User: The target is NADPH oxidoreductase from Hexamita inflata.

Target sequence: MKTIIVLFHPAPDKSHRNALIQSHLQQLHNITYHIISQQPFDPIYEQTLLKQFDRIIFQYPLYNYNIPGIGKLYLDAVLDKKLFRNKWLRIIITTGQPRMFYKTKLIQTVFKSWECVSELCGFVFEDPFVLFGLQKESKIIELKKILKR

Starting minibinder sequence: SNADLFDLKNGAYKTVEEALEVLRQWVKVQLRERHPGLSEEEVERRAQAIVEEVKRTGNLKNVFPRIRQ

Predicted complex (target, then binder):
């Protein structure tokens, strides 16, 4: 399954866990990493790029139970109700704090929000992946096995 | 209770002891970052005191205040 991972990378010093994920997943032949940082992006170019893939993954650090601001700007400009129908969608979230500092109900609300976005755009929604603070590389290896397919 | 705090029924942690050890490790990192002059002995003592308070109270509300002190 031809896969693009769009990594929202707003703060380099907070990217160590996301860089670790990238180091593992970019080894897969079916995966292309695409990094969105503080520089401007062209929504038409981004849409044309994303349309080339069967699966789109958005990867980002969790800020205030949400996507970073640059990620929100990207989604508002790039997602479309018609252009991405029947593509697969997965999210990869990292947190700075261990699991215990995050309320399960609020984490589930983040997942439900993405489910709604997926339905609106006609995606096939895959299970979210979260790497909480202090969780080990073994979690990433599990995800890598899933994404080989 | 500690089981509720650490959300054992939803599989967040397997046991209270596992969760408390994760907390202790994380607090030690925070103490070293916030107070770079602390000896390792003092980091350990303060981290253990915070963990014991969480175990006793069943909540995390004082963790950040204790780290800042």
């Amino acid at each position: 399954m031809k896969t693009i991972i769009v990594l929202f990378h707003p703060a380099p010093d907070k990217s160590h866990r996301n860089a670790l994920i990238q180091s593992h997943l970019q080894q897969l032949h079916n995966i292309t990493y695409h990094i969105i940082s503080q520089q401007p992006f062209d929504p038409i170019y981004e849409q044309t790029l994303l349309k080339q893939f069967d699966r789109i993954i958005f990867q980002y650090p969790l800020y205030n139970y949400n996507i970073p601001g640059i990620g929100k700007l990207y989604l508002d400009a790039v997602l479309d109700k018609k252009l991405f129908r029947n593509k697969w969608l997965r999210i990869i979230i990292t947190t700075g704090q261990p699991r215990m500092f995050y309320k399960t109900k609020l984490i589930q609300t983040v997942f439900k929000s993405w489910e709604c976005v997926s339905e609106l755009c006609g995606f096939v929604f895959e299970d979210p992946f979260v790497l909480f603070g202090l969780q080990k590389e073994s979690k990433i290896i599990e995800l890598k096995k899933i994404l080989k397919r | 209770s500690n089981a509720d705090l650490f959300d054992l029924k939803n599989g967040a942690y397997k046991t209270v002891e596992e969760a408390l050890e994760v907390l202790r490790q994380w607090v030690k990192v925070q103490l070293r970052e916030r107070h770079p002059g602390l000896s390792e002995e003092e980091v350990e003592r303060r981290a253990q005191a915070i963990v014991e308070e969480v175990k006793r109270t069943g909540n995390l509300k004082n963790v950040f205040p204790r780290i800042r002190q």

Expert: All structures and outcomes here are predictions from a structural model, plausible but untested by experiment.

User: What does Phe6Tyr do in the binder's first helix?

Expert: The mutant ranks worse. Phe6 rests against target Met100, but with tyrosine the model cannot place the binder reliably. The added hydroxyl may be a poor fit beside that nonpolar side chain.

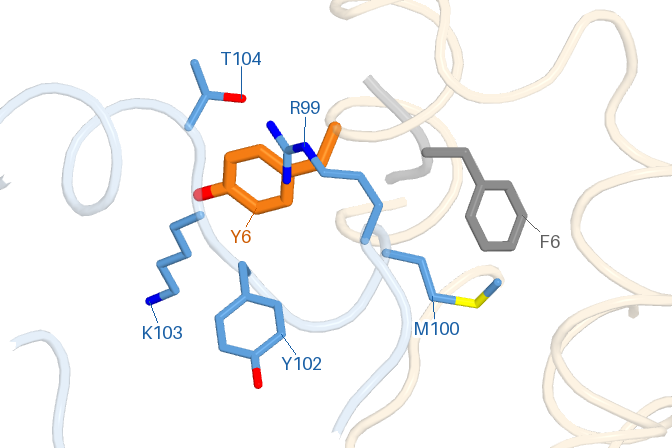
Phe6Tyr near target Arg99, Met100 and Thr104, with the old side chain gray, the new one orange and target residues blue. These views use one predicted model apiece and draw its polar contacts as dashes; some don't hold up in repeat predictions, and the text doesn't count them.

User: And Leu23Ile, in helix 2?

Expert: Computed binding drops sharply. Leu23 lies against target Met100 and Phe101, and the mutant has no dependable pose. Isoleucine is equally greasy but branches nearer the backbone, so shape probably matters here.

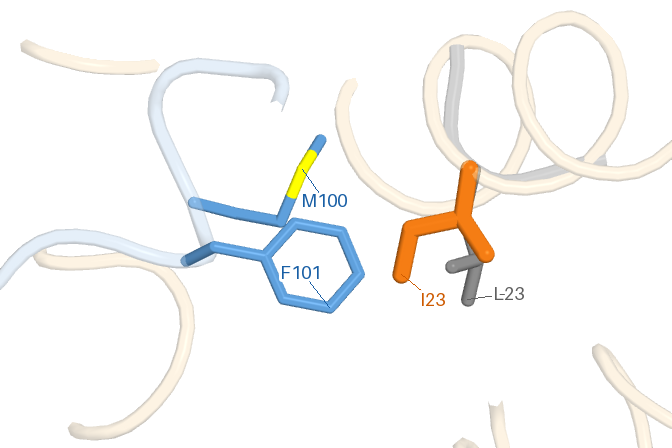
Leu23Ile beside target Met100 and Phe101.

User: What about Trp26Leu, in the same helix?

Expert: It brings a large predicted loss. Trp26 spans target Gln97, Pro98, Phe101 and Leu134, while leucine leaves the binder's placement uncertain. It likely covers too little of that broad patch.

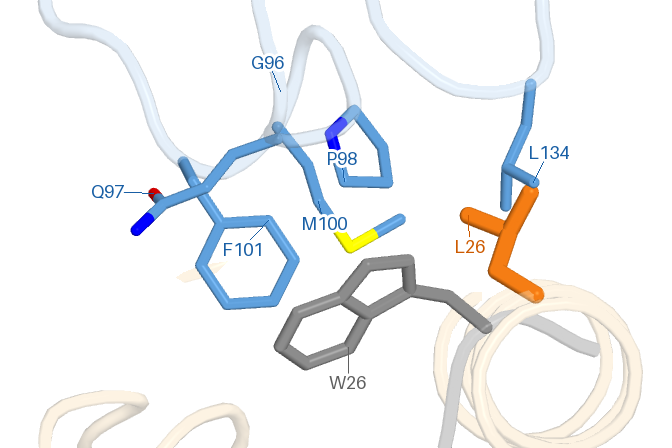
Trp26Leu with target Gln97, Pro98, Phe101 and Leu134.

User: How does Glu18Asp fare?

Expert: It ranks about level with the parent sequence, which is still the starting design. Neither acid at this helix 2 position keeps in touch with the target, which may be why shortening it matters little.

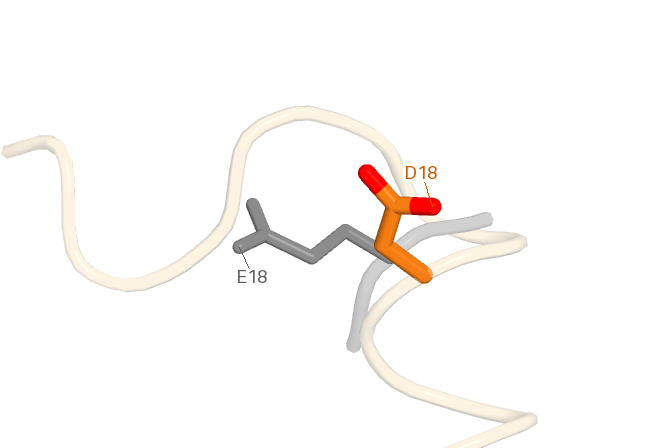
Glu18Asp, with no target residue near enough to draw.

User: What happens with Ala12Asp, in a binder loop?

Expert: Computed binding goes down. Ala12 sits against target Arg99. Aspartate forms salt bridges with target Arg99 and Lys139 and a hydrogen bond to Gln135, while binder Phe64 gains contact with target Gln97. These contacts look favorable and do not explain the loss, though stripping water from charged groups can cost more than pairing them repays.

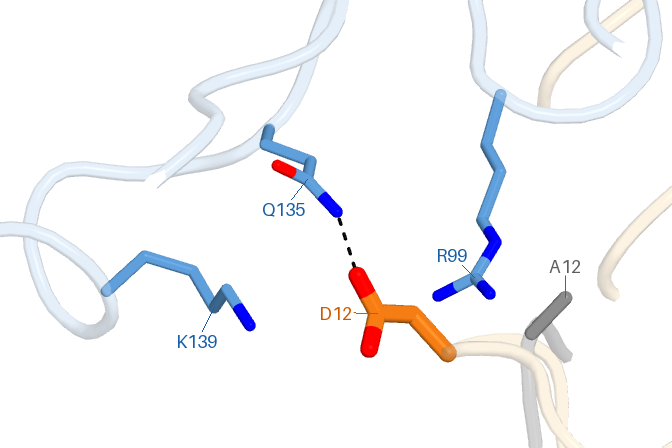
Ala12Asp with target Arg99, Gln135 and Lys139, the old binder overlaid on the new pose.

User: And Val29Ile, in helix 2?

Expert: This mutant ranks better and becomes the parent sequence. Val29 has no lasting contact with the target, whereas the longer isoleucine just grazes target Leu134. A little extra hydrophobic contact may help, though the touch is light.

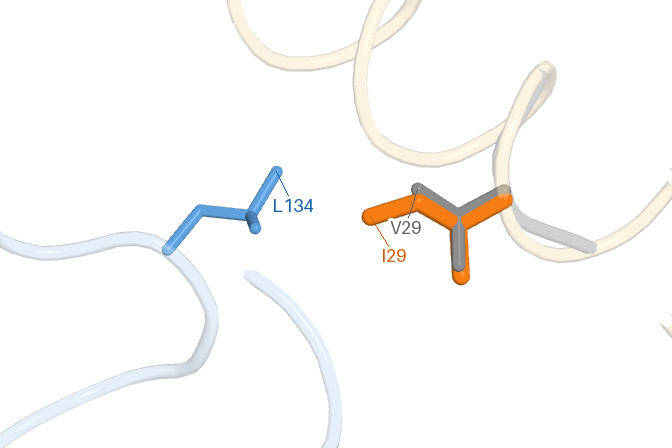
Val29Ile near target Leu134.

User: What does Trp26Tyr do?

Expert: The ranking is essentially unchanged, so the parent sequence keeps tryptophan. Tyrosine still covers target Gln97, Pro98 and Phe101 but gives up Leu134, and binder Phe64 picks up target Gln97. Set against the leucine result, this suggests that a broad aromatic face is what counts.

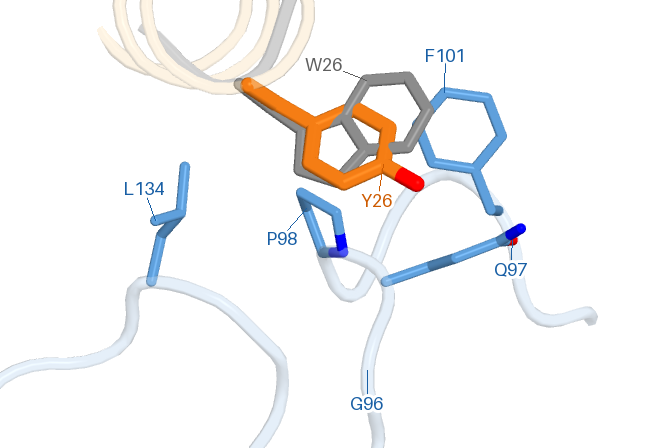
Trp26Tyr with target Gln97, Pro98, Phe101 and Leu134.

User: And its neighbor, with Gln25Leu?

Expert: Computed binding holds about steady, and Gln25 stays. Both side chains only brush target Leu134, so a greasier one apparently has little to gain.

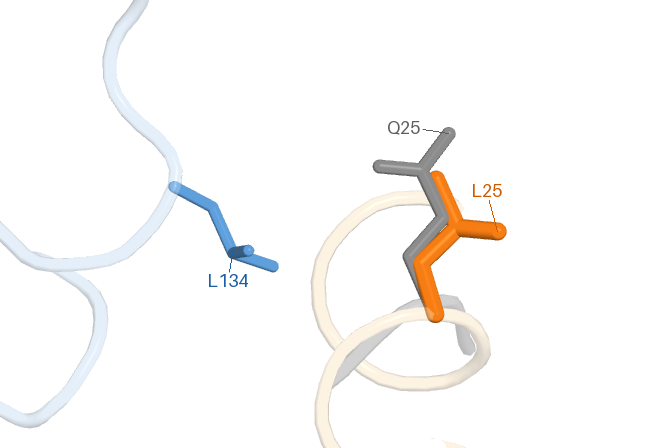
Gln25Leu near target Leu134.

User: How about Leu60Ile, in the loop before helix 4?

Expert: That is a predicted loss. Leu60 touches both Met100 and Phe101 of the target, while isoleucine keeps only Phe101. Moving the branch seems to cost the reach needed for the methionine.

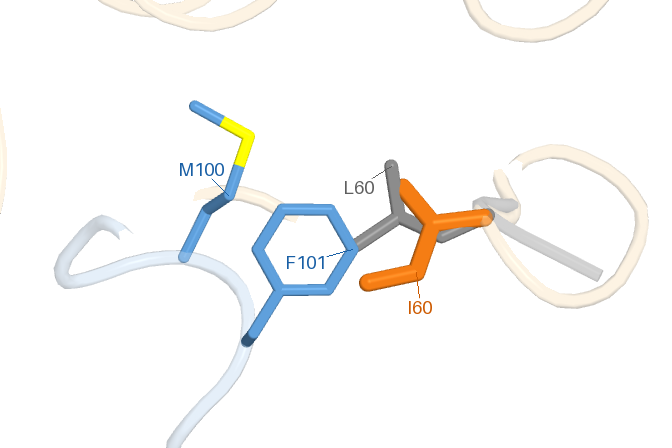
Leu60Ile beside target Met100 and Phe101.

User: And Leu60Ser at the same position?

Expert: It ranks far worse. In place of leucine's contacts with target Met100 and Phe101, the model finds no trustworthy arrangement. Small, polar serine presumably removes the nonpolar cover that isoleucine partly preserves.

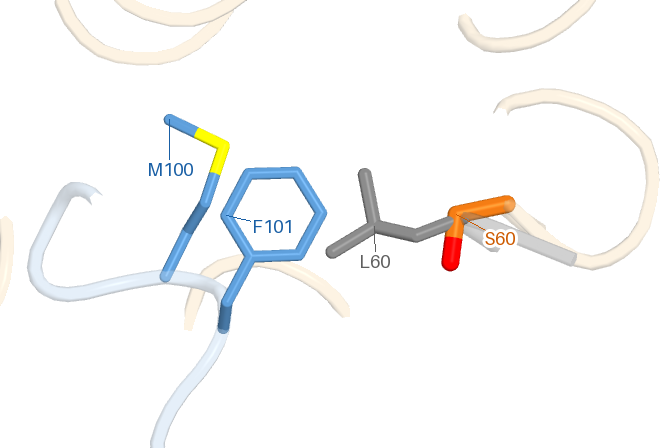
Leu60Ser beside target Met100 and Phe101.

User: What comes of Val22Glu, in helix 2?

Expert: Computed binding goes up, and the mutation joins Val29Ile in the parent sequence. Valine contacts target Pro98, Met100 and Leu134. Glutamate keeps Pro98 and Leu134 in this prediction, while binder Tyr13 loses its hydrogen bond to the backbone of target Arg99. The contacts do not account for the gain. Perhaps glutamate's carbon stem supplies the packing while its charge stays in water.

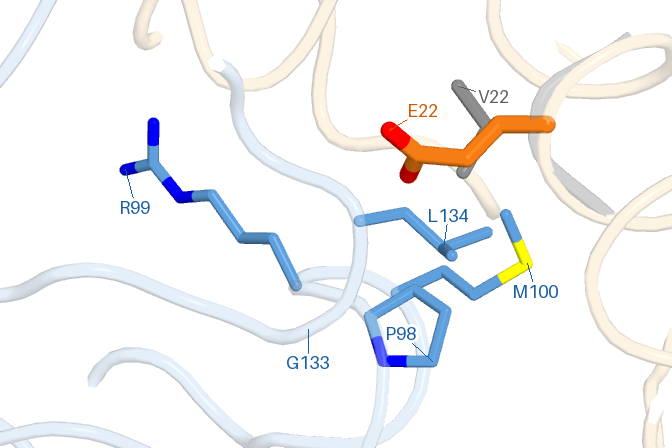
Val22Glu with target Pro98, Arg99, Met100 and Leu134.

User: And Phe64Tyr, in helix 4?

Expert: The mutant ranks better, so Tyr64 is carried forward too. The ring stays against target Phe101, and the tyrosine adds a hydrogen bond to target Gln97. Gaining a polar partner without giving up aromatic contact is the likely benefit.

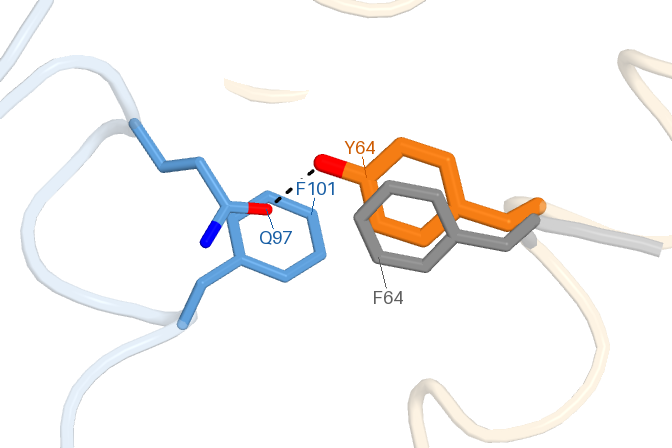
Phe64Tyr with target Gln97 and Phe101.

User: What is the effect of Ala19Ile, in helix 2?

Expert: The predicted loss is large. Alanine only skims target Met100, and isoleucine presses on it more fully, but the binder shifts. Binder Phe6 loses target Met100, Asp7 loses its hydrogen bond to target Thr104, and Ala12 leaves target Arg99. The extra bulk appears to push the surrounding contacts apart.

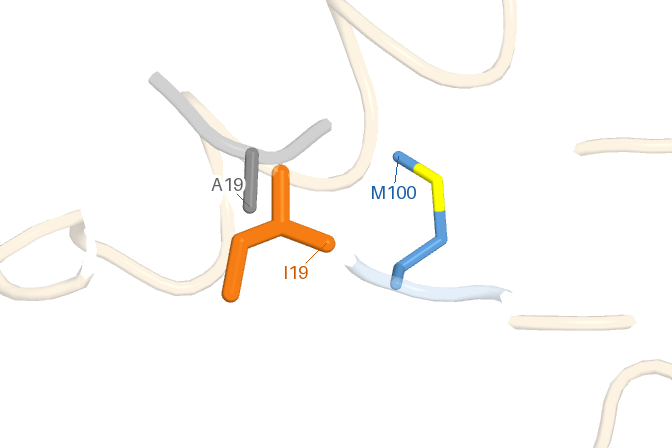
Ala19Ile beside target Met100.

User: What about Glu22Trp?

Expert: Computed binding falls steeply. In the current parent sequence, Glu22 lies against target Pro98, Met100 and Leu134, and tryptophan retains only Leu134. The rigid ring is probably too big for a space that accepts valine or glutamate.

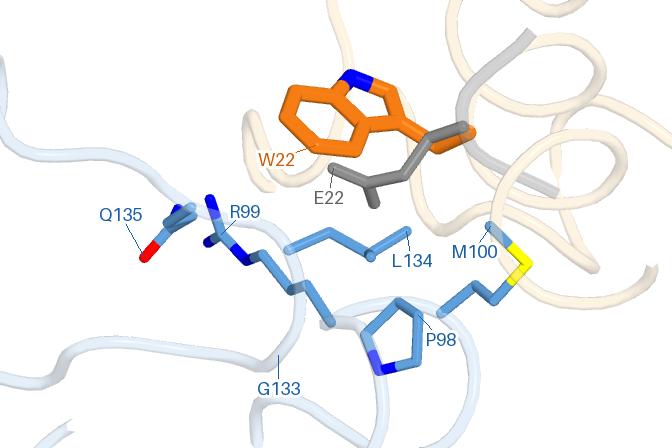
Glu22Trp with target Pro98, Met100 and Leu134.

User: And Trp26Val?

Expert: This ranks far below the parent sequence. Tryptophan's spread over target Gln97, Pro98, Phe101 and Leu134 gives way to an unresolved pose. Like leucine, valine seems too small to stand in for an aromatic ring.

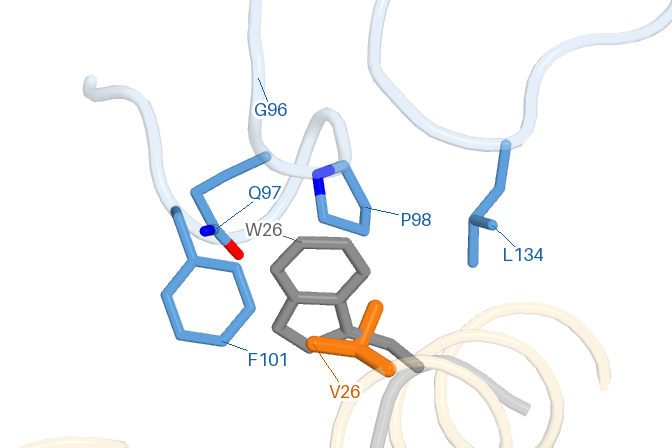
Trp26Val with target Gln97, Pro98, Phe101 and Leu134.

User: How does Tyr13Phe do, in the loop after helix 1?

Expert: It ranks worse. Both rings lie along target Arg99 and Met100, but phenylalanine drops the hydrogen bond to the Met100 backbone. That points to the hydroxyl as a useful anchor.

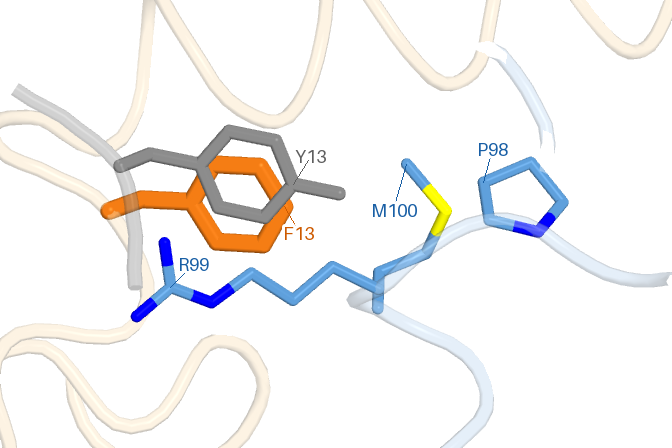
Tyr13Phe with target Pro98, Arg99 and Met100.

User: And Phe6Leu, in helix 1?

Expert: The result is a large predicted loss. Phenylalanine reaches target Met100, whereas leucine holds no consistent target contact. Binder Leu8 now meets Met100 and Asp7 bonds to the backbone of target Thr104, apparently without compensating. With tyrosine also ranking worse, the site seems to favor a plain aromatic ring.

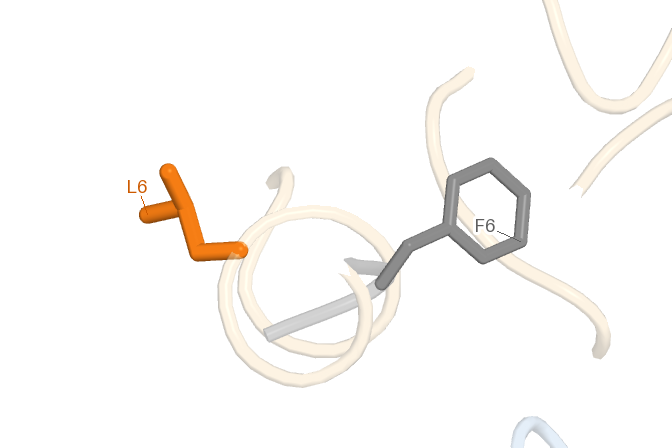
Phe6Leu, with the old binder overlaid on the new pose and no target residue near enough to draw.

User: Which design ranks best overall?

Expert: The one carrying Val22Glu, Val29Ile and Phe64Tyr. It ranks far better than the start, and its interface is predicted with confidence.

Final sequence: SNADLFDLKNGAYKTVEEALEELRQWVKIQLRERHPGLSEEEVERRAQAIVEEVKRTGNLKNVYPRIRQ

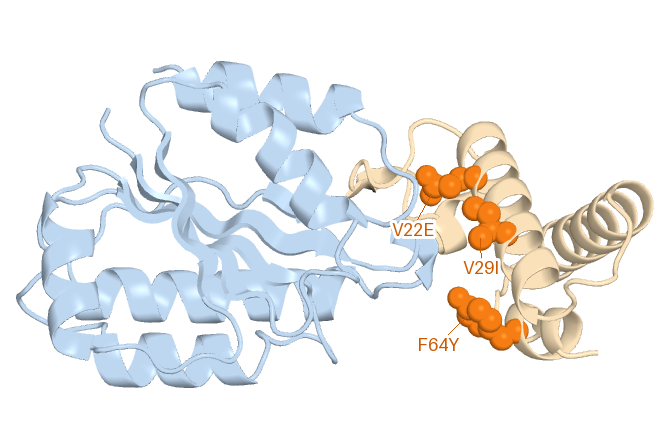
The final complex, with the target pale blue, the binder pale orange and the side chains that differ from the start as orange spheres.

User: What does this target want from a binder?

Expert: The predictions favor a close, largely nonpolar fit around target Met100 and Phe101, extending to Pro98 and Leu134. On the binder, that means phenylalanine at 6, leucine at 23 and 60, and a broad aromatic at 26, either tryptophan or tyrosine. Glutamate is preferred at 22, for unclear reasons, and isoleucine beats valine at 29.

They also favor tyrosines whose hydroxyls have partners: binder Tyr13 with the target's Met100 backbone, and Tyr64 with target Gln97. Binder Asp7 bonds to target Thor104's counterpart in the starting design and keeps that Thr104 bond in the final one, though it is never varied. Alanine is favored at 12 and 19, while the mutations tried at 18 and 25 make little difference.

The changes to avoid are isoleucine at 23 or 60, serine at 60, smaller aliphatic side chains at 6 or 26, adding a hydroxyl at 6 or removing one at 13, and crowding 19 or 22. Aspartate at 12 shows that even new salt bridges can accompany a predicted loss.